# Editing an antibody Fv against a carboxymuconolactone decarboxylase family protein

The target is a carboxymuconolactone decarboxylase family protein from Hyphomicrobiales: MSDADDRQARGRRTLSEYHGRPGEEVIERLGRISPDFARQLVDYCFGDVYCRPGLDRRSRQVATIAALAALGNAEGQLKWHVRGGLNIGLSREEIVEILMQMAIYGGFPAAVRALIAAQEVFDEIDIGGEEAARQDDA

The starting Fv, with each chain numbered sequentially, is: VH: QVQLQQSGPELVKPGASVKISCKASGYTFTSRSISWVKQRPGEGPEWIGRIHLKKGKTSSTGKFKDKATLTADKSSNTAYIHLSSLTSEDSAVYFCARPHNVGGLKYWGQGTTLTVSS VL: DIQMTQSPASLSASVGEAVTITCRLSENVGFALAWYQQKQGKSPQLLVYRASLASEGVPSRFSGSGSGTQFSLKINSLQPEDFGTYYCQHYYKGPWTFGGGTKLEIK

The two are predicted to dock like this:
């Protein structure tokens, strides 16, 4: 199997593990806008960076959720990765702790927005299970 | 610790109605949905539906749409299933259950046996 | 509705053996699949969620695998307490459904 084939296969599997069918459908929709960009996103983020052995998946999701919360302007991506964190085994309580900590570094407005966004994800899961993610994606 | 405590067994006649309760403790009641599951003797579980406690929304399998009504009382941390127009087909154990963080029903009530007989 | 076919419907095995139970679905559910153990007269107990993640307190001899439309639960080195009925269940889109069950009996 070529290195390019391995990268793509790895990226698609990683995406599916983090985001399931709803995540695959978001990437398909992005692919209708730009096939090259959708592939680059999957290959680079989920095939390359997320699969590097130097940091485990839980720790990577903690870092990702923290970064998006502290940025304060990436709410769609934050919600996507909150869901991804749950799908790989983070608890709702762990996610709330990560977001509360970001009041220190992103300020209370960013932390409050992030906590509300996370609660929306929890509510979506409780209402529609995995399917509900399709309605509010990036 | 999360607990779901259901009301006791029910023996009822055909055509009657029954209301089964599920009292939750050990967590914030509105933070998760409550599902209801039917299991007849010798058969596998059958998902009836769920209630989203924060927003009060329900969803259910079409088979149970006219049979079961799901409600909750936030002040007593109790979910209810109301079963109407009972027949012998409704004789079963009924469980309430609460999901894990993302899915899968982690916490289950002890079950309530409903017997519908003349 | 998503149809779920569980196999085998029953099997007999000895303590110490390994067994595998499969669940085949009519639609792709990604990883939205759970496995339960149920003892006679008791509530189901969650073993696995997200196809492969163990619920808290579940012994490591239980492992789930698969994605999409085909999933497996493997039990390594069976213990006396493992005999009972096992169910798969998807939670992708409504209505959620359970498999028909696999009764695991002592040989």

All structures and binding outcomes here are computed predictions, not measurements.

## 1. Heavy-chain position 100

The first edit is H to D at position 100, in heavy-chain CDR-H3, where the histidine has no lasting contact with the target.

The result is a predicted gain, and the mutant becomes the running best. D100 only grazes target R92, while light-chain Y91 gains a backbone hydrogen bond with target E130. The new negative charge may ease repulsion between target R92 and nearby heavy-chain R32.

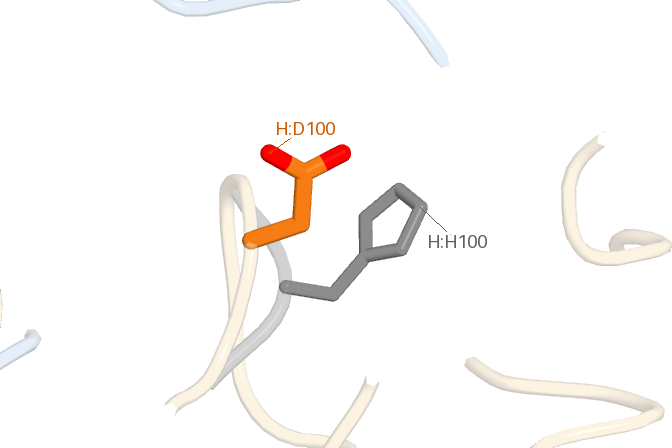
H to D at heavy-chain position 100, with the old side chain gray and the new one orange; target residues, blue in these close-ups, are too distant to appear here. Here and below, any dashes link polar atoms that lie close in one sampled model; some don't hold up in repeat predictions, and the text doesn't count them.

## 2. Heavy-chain position 100

This mutant changes D to N at heavy-chain position 100, replacing the aspartate that grazes target R92 with a neutral residue of similar shape.

A predicted loss follows, so D100 stays. Asparagine also grazes R92, but heavy-chain R32 loses its salt bridge with target E93. The comparison suggests that charge matters more than shape here.

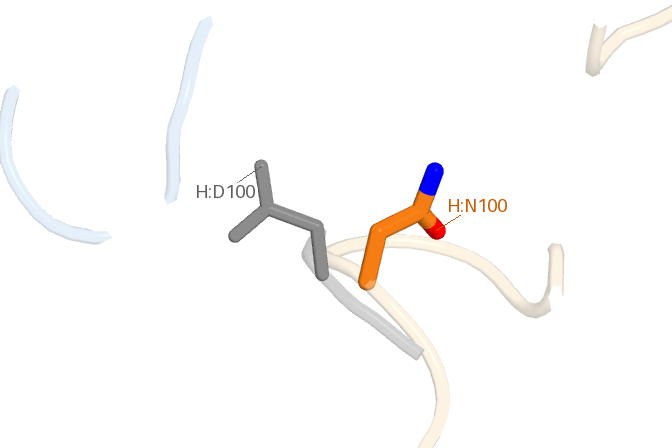
D to N at heavy-chain position 100, with no target residue near enough to show.

## 3. Heavy-chain position 52

In heavy-chain CDR-H2, H52 lies against target D123, D126 and I127, all helical residues. The edit is H to R at position 52.

The predicted loss is large, and histidine stays. Arginine keeps contact with D126 and I127 but leaves D123 and forms no salt bridge. A compact ring probably fits this surface better than a long, flexible side chain.

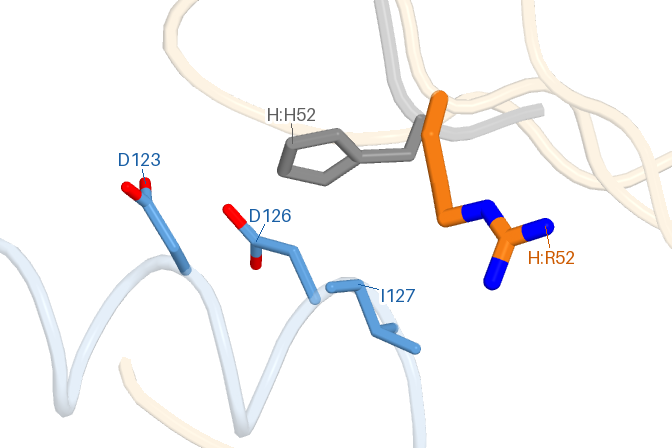
H to R at heavy-chain position 52, with target D123, D126 and I127.

## 4. Heavy-chain positions 100 and 102, light-chain position 30

The heavy-chain edits are D to I at position 100 and V to P at position 102, joined by G to R at light-chain position 30 in CDR-L1. D100 grazes target R92, V102 rests on target L86, and G30 brushes target R21.

Together they bring a large predicted loss and are dropped. The complex cannot be modelled reliably, so the new contacts are unknown. Lost charge, a proline-constrained loop and repulsion from R21 are all possible causes.

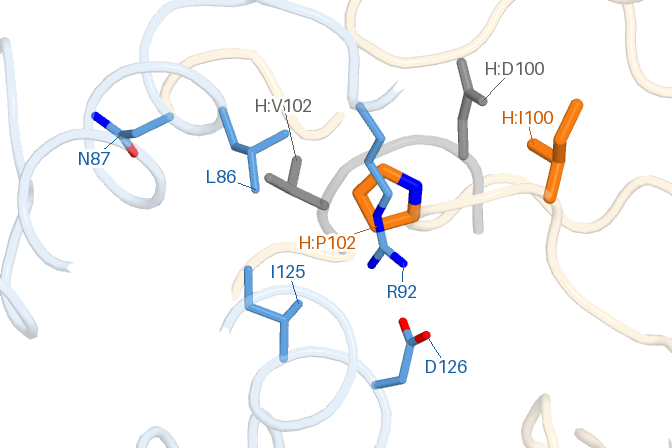
D to I at heavy-chain position 100 and V to P at position 102, with target L86, N87, R92, I125 and D126.

## 5. Light-chain position 31

F31, in light-chain CDR-L1, sits against S16 and E17 on a target helix. The edit is F to Y at position 31.

Predicted binding is essentially unchanged, and the running best keeps F31. Tyrosine touches the same residues, suggesting that the ring does the work and the hydroxyl adds little.

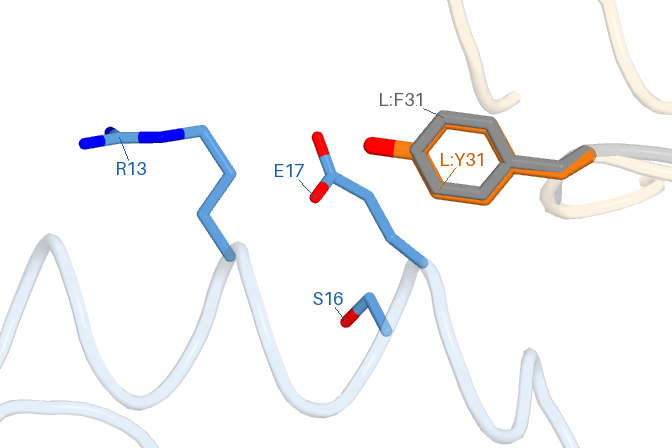
F to Y at light-chain position 31, with target R13, S16 and E17.

## 6. Heavy-chain position 33

Next comes S to A at position 33, in heavy-chain CDR-H1, where serine touches target D126.

There is no appreciable predicted gain or loss, so serine remains. Alanine preserves the contact, which apparently does not need a hydroxyl.

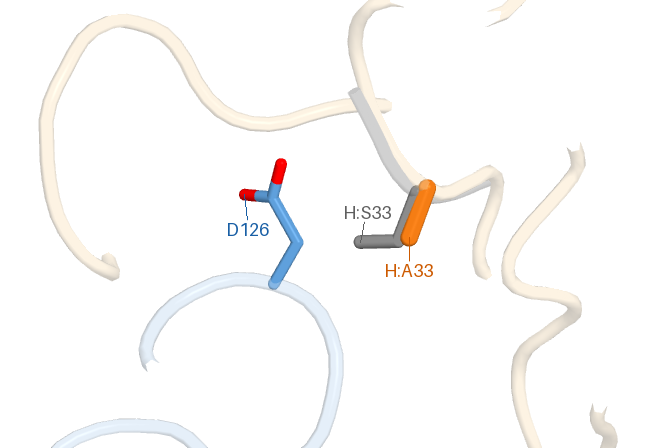
S to A at heavy-chain position 33, with target D126.

## 7. Heavy-chain position 32

R32, in heavy-chain CDR-H1, lies against target R92 despite their like charges and forms a salt bridge with target E93. This mutant has R to Q at position 32.

It suffers a large predicted loss and is discarded. Glutamine only skims target R92 and D126, and the salt bridge is gone. Removing the repulsion seemingly cannot compensate for giving up both close packing and charge pairing.

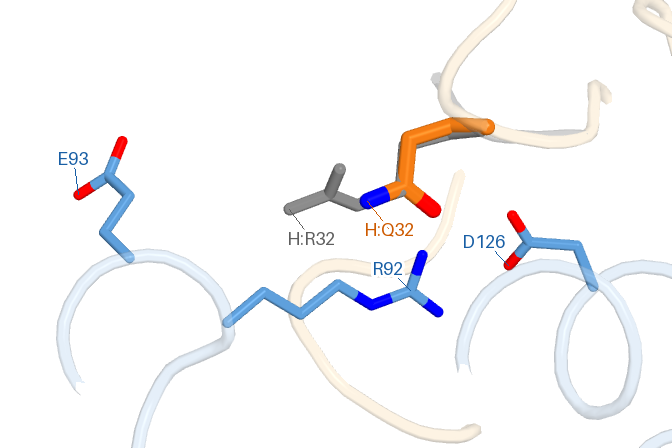
R to Q at heavy-chain position 32, with target R92, E93 and D126.

## 8. Heavy-chain position 54

The edit is K to R at position 54, in heavy-chain CDR-H2. In the running best, the lysine makes only glancing contact with target Q119 and D123.

A predicted gain makes this mutant the running best, carrying both D100 and R54. Arginine lies against Q119 and forms a salt bridge with D123, and the backbone of light-chain N28 gains a hydrogen bond to target R21. The longer reach and broad charged tip of arginine probably suit this stretch of helix.

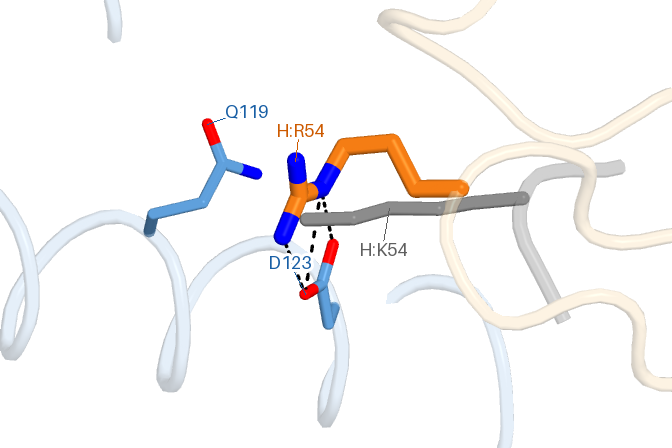
K to R at heavy-chain position 54, with target Q119 and D123.

## 9. Heavy-chain position 32

Here the edit is R to Y at heavy-chain position 32, replacing the arginine that contacts target R92 and pairs with target E93.

The prediction stays about level, and R32 is retained. Tyrosine lies against R92 without the salt bridge. Heavy-chain N101 loses its packing against R92, while light-chain W96 gains contact with target I127 and G128. Compared with glutamine, an aromatic face seems better able to maintain contact with R92, which may offset the missing charge pair.

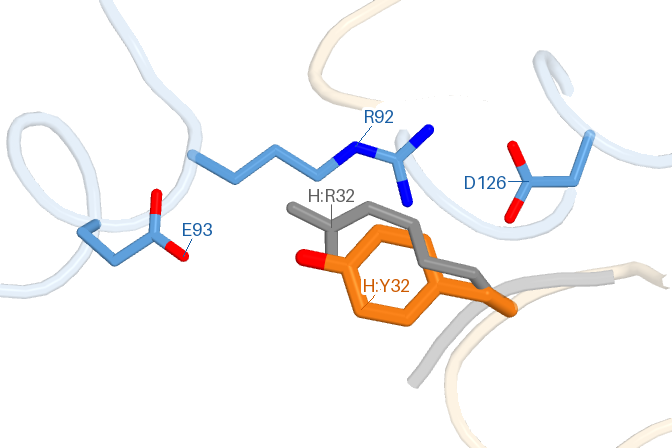
R to Y at heavy-chain position 32, with target R92, E93 and D126.

## 10. Heavy-chain positions 32 and 101, light-chain position 96

This mutant combines heavy-chain R to Y at position 32 and N to E at position 101 with light-chain W to L at position 96. R32 engages target R92 and E93. N101, in CDR-H3, touches target S91 and R92 and hydrogen-bonds to the R92 backbone. W96, in CDR-L3, rests on target loop residue G129.

The combination gives a predicted loss and is set aside. Y32 still touches R92. E101 gains a salt bridge with R92 but loses the hydrogen bond to its backbone. L96 makes no lasting contact, and heavy-chain R50 and K55 stop packing against target I127. These lost contacts may outweigh the new salt bridge, although no single edit can be blamed.

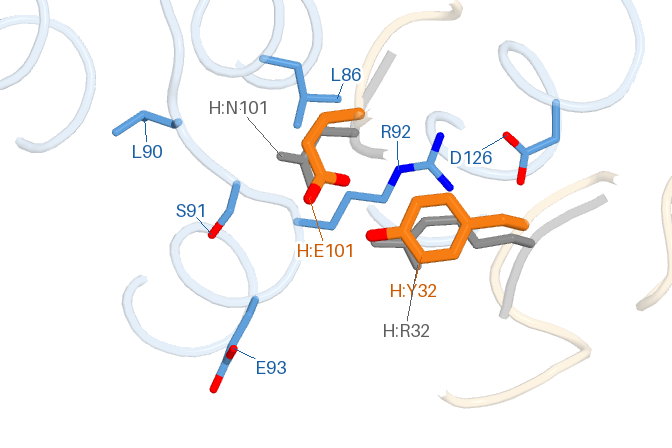
R to Y at heavy-chain position 32 and N to E at position 101, with target L86, L90, S91, R92, E93 and D126.

## 11. Heavy-chain positions 32 and 101, light-chain position 31

Heavy-chain R to Y at position 32 and N to E at position 101 now accompany light-chain F to Y at position 31. R32 and N101 meet the target around R92, while F31 covers target S16 and E17.

With a large predicted loss, this mutant is also dropped. Y32 still meets R92, Y31 still covers S16 and E17, and E101 again trades the hydrogen bond to the R92 backbone for a salt bridge. Each tyrosine is tolerated alone, so suspicion falls on E101, whose carboxylate cannot donate a hydrogen bond as asparagine does. It is never tested alone, however, and the edits may interact.

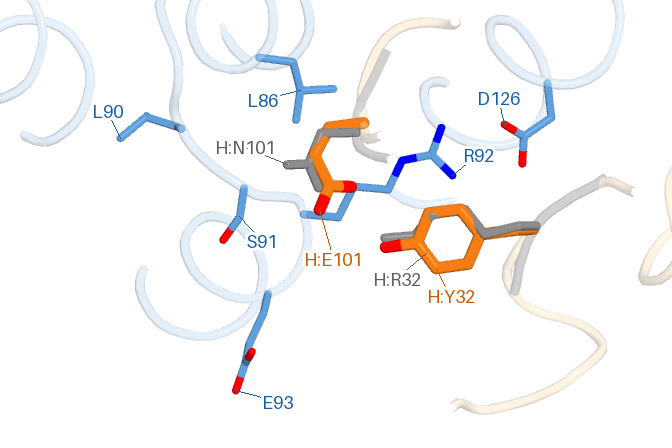
R to Y at heavy-chain position 32 and N to E at position 101, beside target L86, L90, S91, R92, E93 and D126.

## 12. Heavy-chain position 102, light-chain positions 91 and 93

The edits are V to I at heavy-chain position 102 and, in light-chain CDR-L3, Y to L at position 91 and K to L at position 93. V102 touches target L86, Y91 shares a backbone hydrogen bond with target E130, and K93 rests on target E131.

Little changes in predicted binding, and none is carried forward. I102 extends its contacts to target N87, I125 and E130. L91 keeps the backbone bond and lies against E130, while L93 shifts to target A132. Elsewhere, light-chain R50 and Y92 lose hydrogen bonds to the backbones of target E17 and E130, respectively, so gains and losses may cancel.

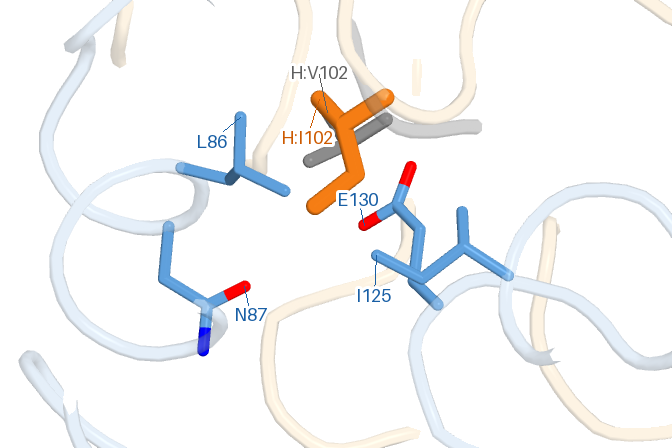
V to I at heavy-chain position 102, with target L86, N87, I125 and E130.

## 13. Light-chain position 31

The edit F to V at light-chain position 31 removes the ring that covers target S16 and E17.

A large predicted loss results, and F31 stays. Valine has no persistent target contact, and light-chain N28 loses its hydrogen bond to target R21. Since tyrosine is tolerated alone, the position probably needs the reach and flat surface of an aromatic ring.

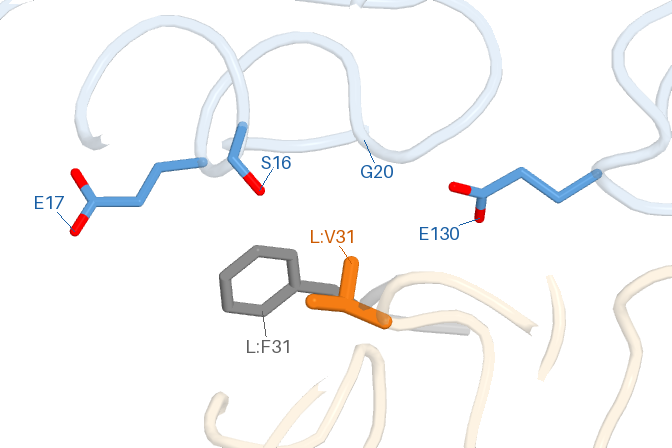
F to V at light-chain position 31, with target S16, E17, G20 and E130.

## 14. Light-chain position 50

R50, in light-chain CDR-L2, hydrogen-bonds to the backbone of target E17, touches target N87 and forms a salt bridge with target E130. The edit is R to K at position 50.

Although the charge is conserved, the predicted loss is large, so arginine stays. Lysine keeps the salt bridge and hydrogen-bonds to N87, but the E17 bond disappears and light-chain N28 loses hold of target R21. Arginine's branched tip likely links these separate target segments in a way lysine cannot.

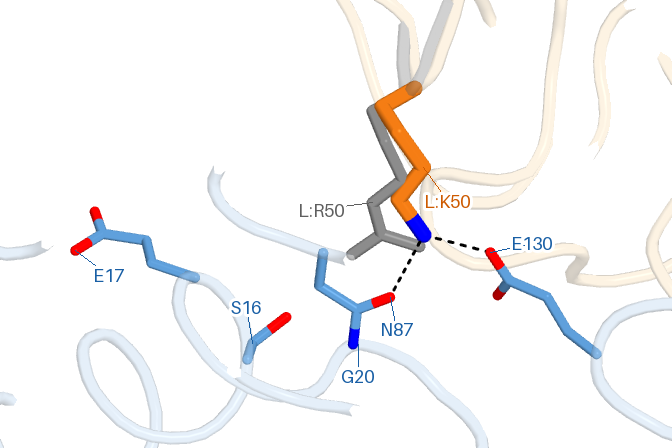
R to K at light-chain position 50, with target S16, E17, G20, N87 and E130.

## 15. Light-chain position 96

W to L at light-chain position 96 now appears alone, replacing the tryptophan that rests on target G129.

The predicted effect is negligible, and W96 remains. Leucine makes no lasting target contact, and heavy-chain R50 stops packing against target I127. These contacts appear dispensable, and this edit by itself does not explain the loss in mutant 10.

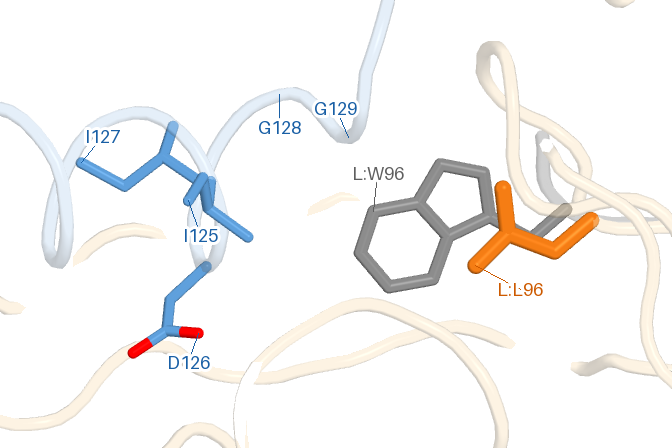
W to L at light-chain position 96, with target I125, D126, I127, G128 and G129.

## 16. Heavy-chain positions 33 and 50, light-chain position 91

This mutant has heavy-chain S to A at position 33 and R to F at position 50, plus light-chain Y to F at position 91. S33 skims target D126. R50, in CDR-H2, touches target I127 and hydrogen-bonds to its backbone. Y91 shares a backbone hydrogen bond with target E130.

The set yields a predicted gain and becomes the running best. A33 and F91 preserve the old contacts, F50 lies against I127 without the hydrogen bond, and light-chain W96 gains contact with target G128. A nonpolar ring plausibly suits isoleucine better than arginine does. Alanine alone makes no difference in mutant 6, but neither phenylalanine is tested separately, so the credit cannot be assigned.

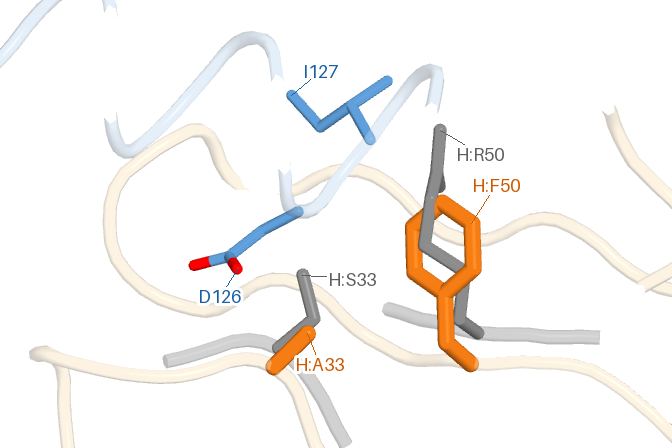
S to A at heavy-chain position 33 and R to F at position 50, with target D126 and I127.

## The final design and what the target favors

Mutant 16 is the best overall, with a confidently modelled interface and a large predicted gain over the start. It carries heavy-chain A33, F50, R54 and D100 and light-chain F91.

Its sequence is: VH: QVQLQQSGPELVKPGASVKISCKASGYTFTSRAISWVKQRPGEGPEWIGFIHLRKGKTSSTGKFKDKATLTADKSSNTAYIHLSSLTSEDSAVYFCARPDNVGGLKYWGQGTTLTVSS VL: DIQMTQSPASLSASVGEAVTITCRLSENVGFALAWYQQKQGKSPQLLVYRASLASEGVPSRFSGSGSGTQFSLKINSLQPEDFGTYYCQHFYKGPWTFGGGTKLEIK

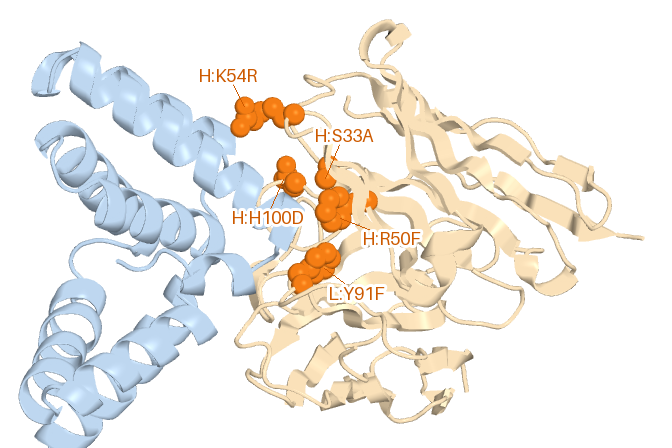
The final complex, with the target pale blue, the binder pale orange and side chains that differ from the start as orange spheres.

On the heavy chain, the predictions favor a negative charge at position 100 near target R92, with arginine or tyrosine at position 32 to lie against that residue. N101 is best kept for its hydrogen bond to the R92 backbone. Along the target helix from Q119 to I127, they favor arginine at 54 and histidine at 52, with phenylalanine at 50 supported only in combination.

On the light chain, they favor an aromatic ring at position 31 against target S16 and E17, and arginine at 50 linking target E17, N87 and E130. Position 91 binds target E130 through its backbone and appears tolerant of different side chains.

The predictions argue against heavy-chain Q32, R52 and N100, light-chain V31 and K50, and the tested combinations containing heavy-chain E101 or P102. Complementary charge appears to help this interface only when the side chain also preserves the surrounding packing and hydrogen bonds.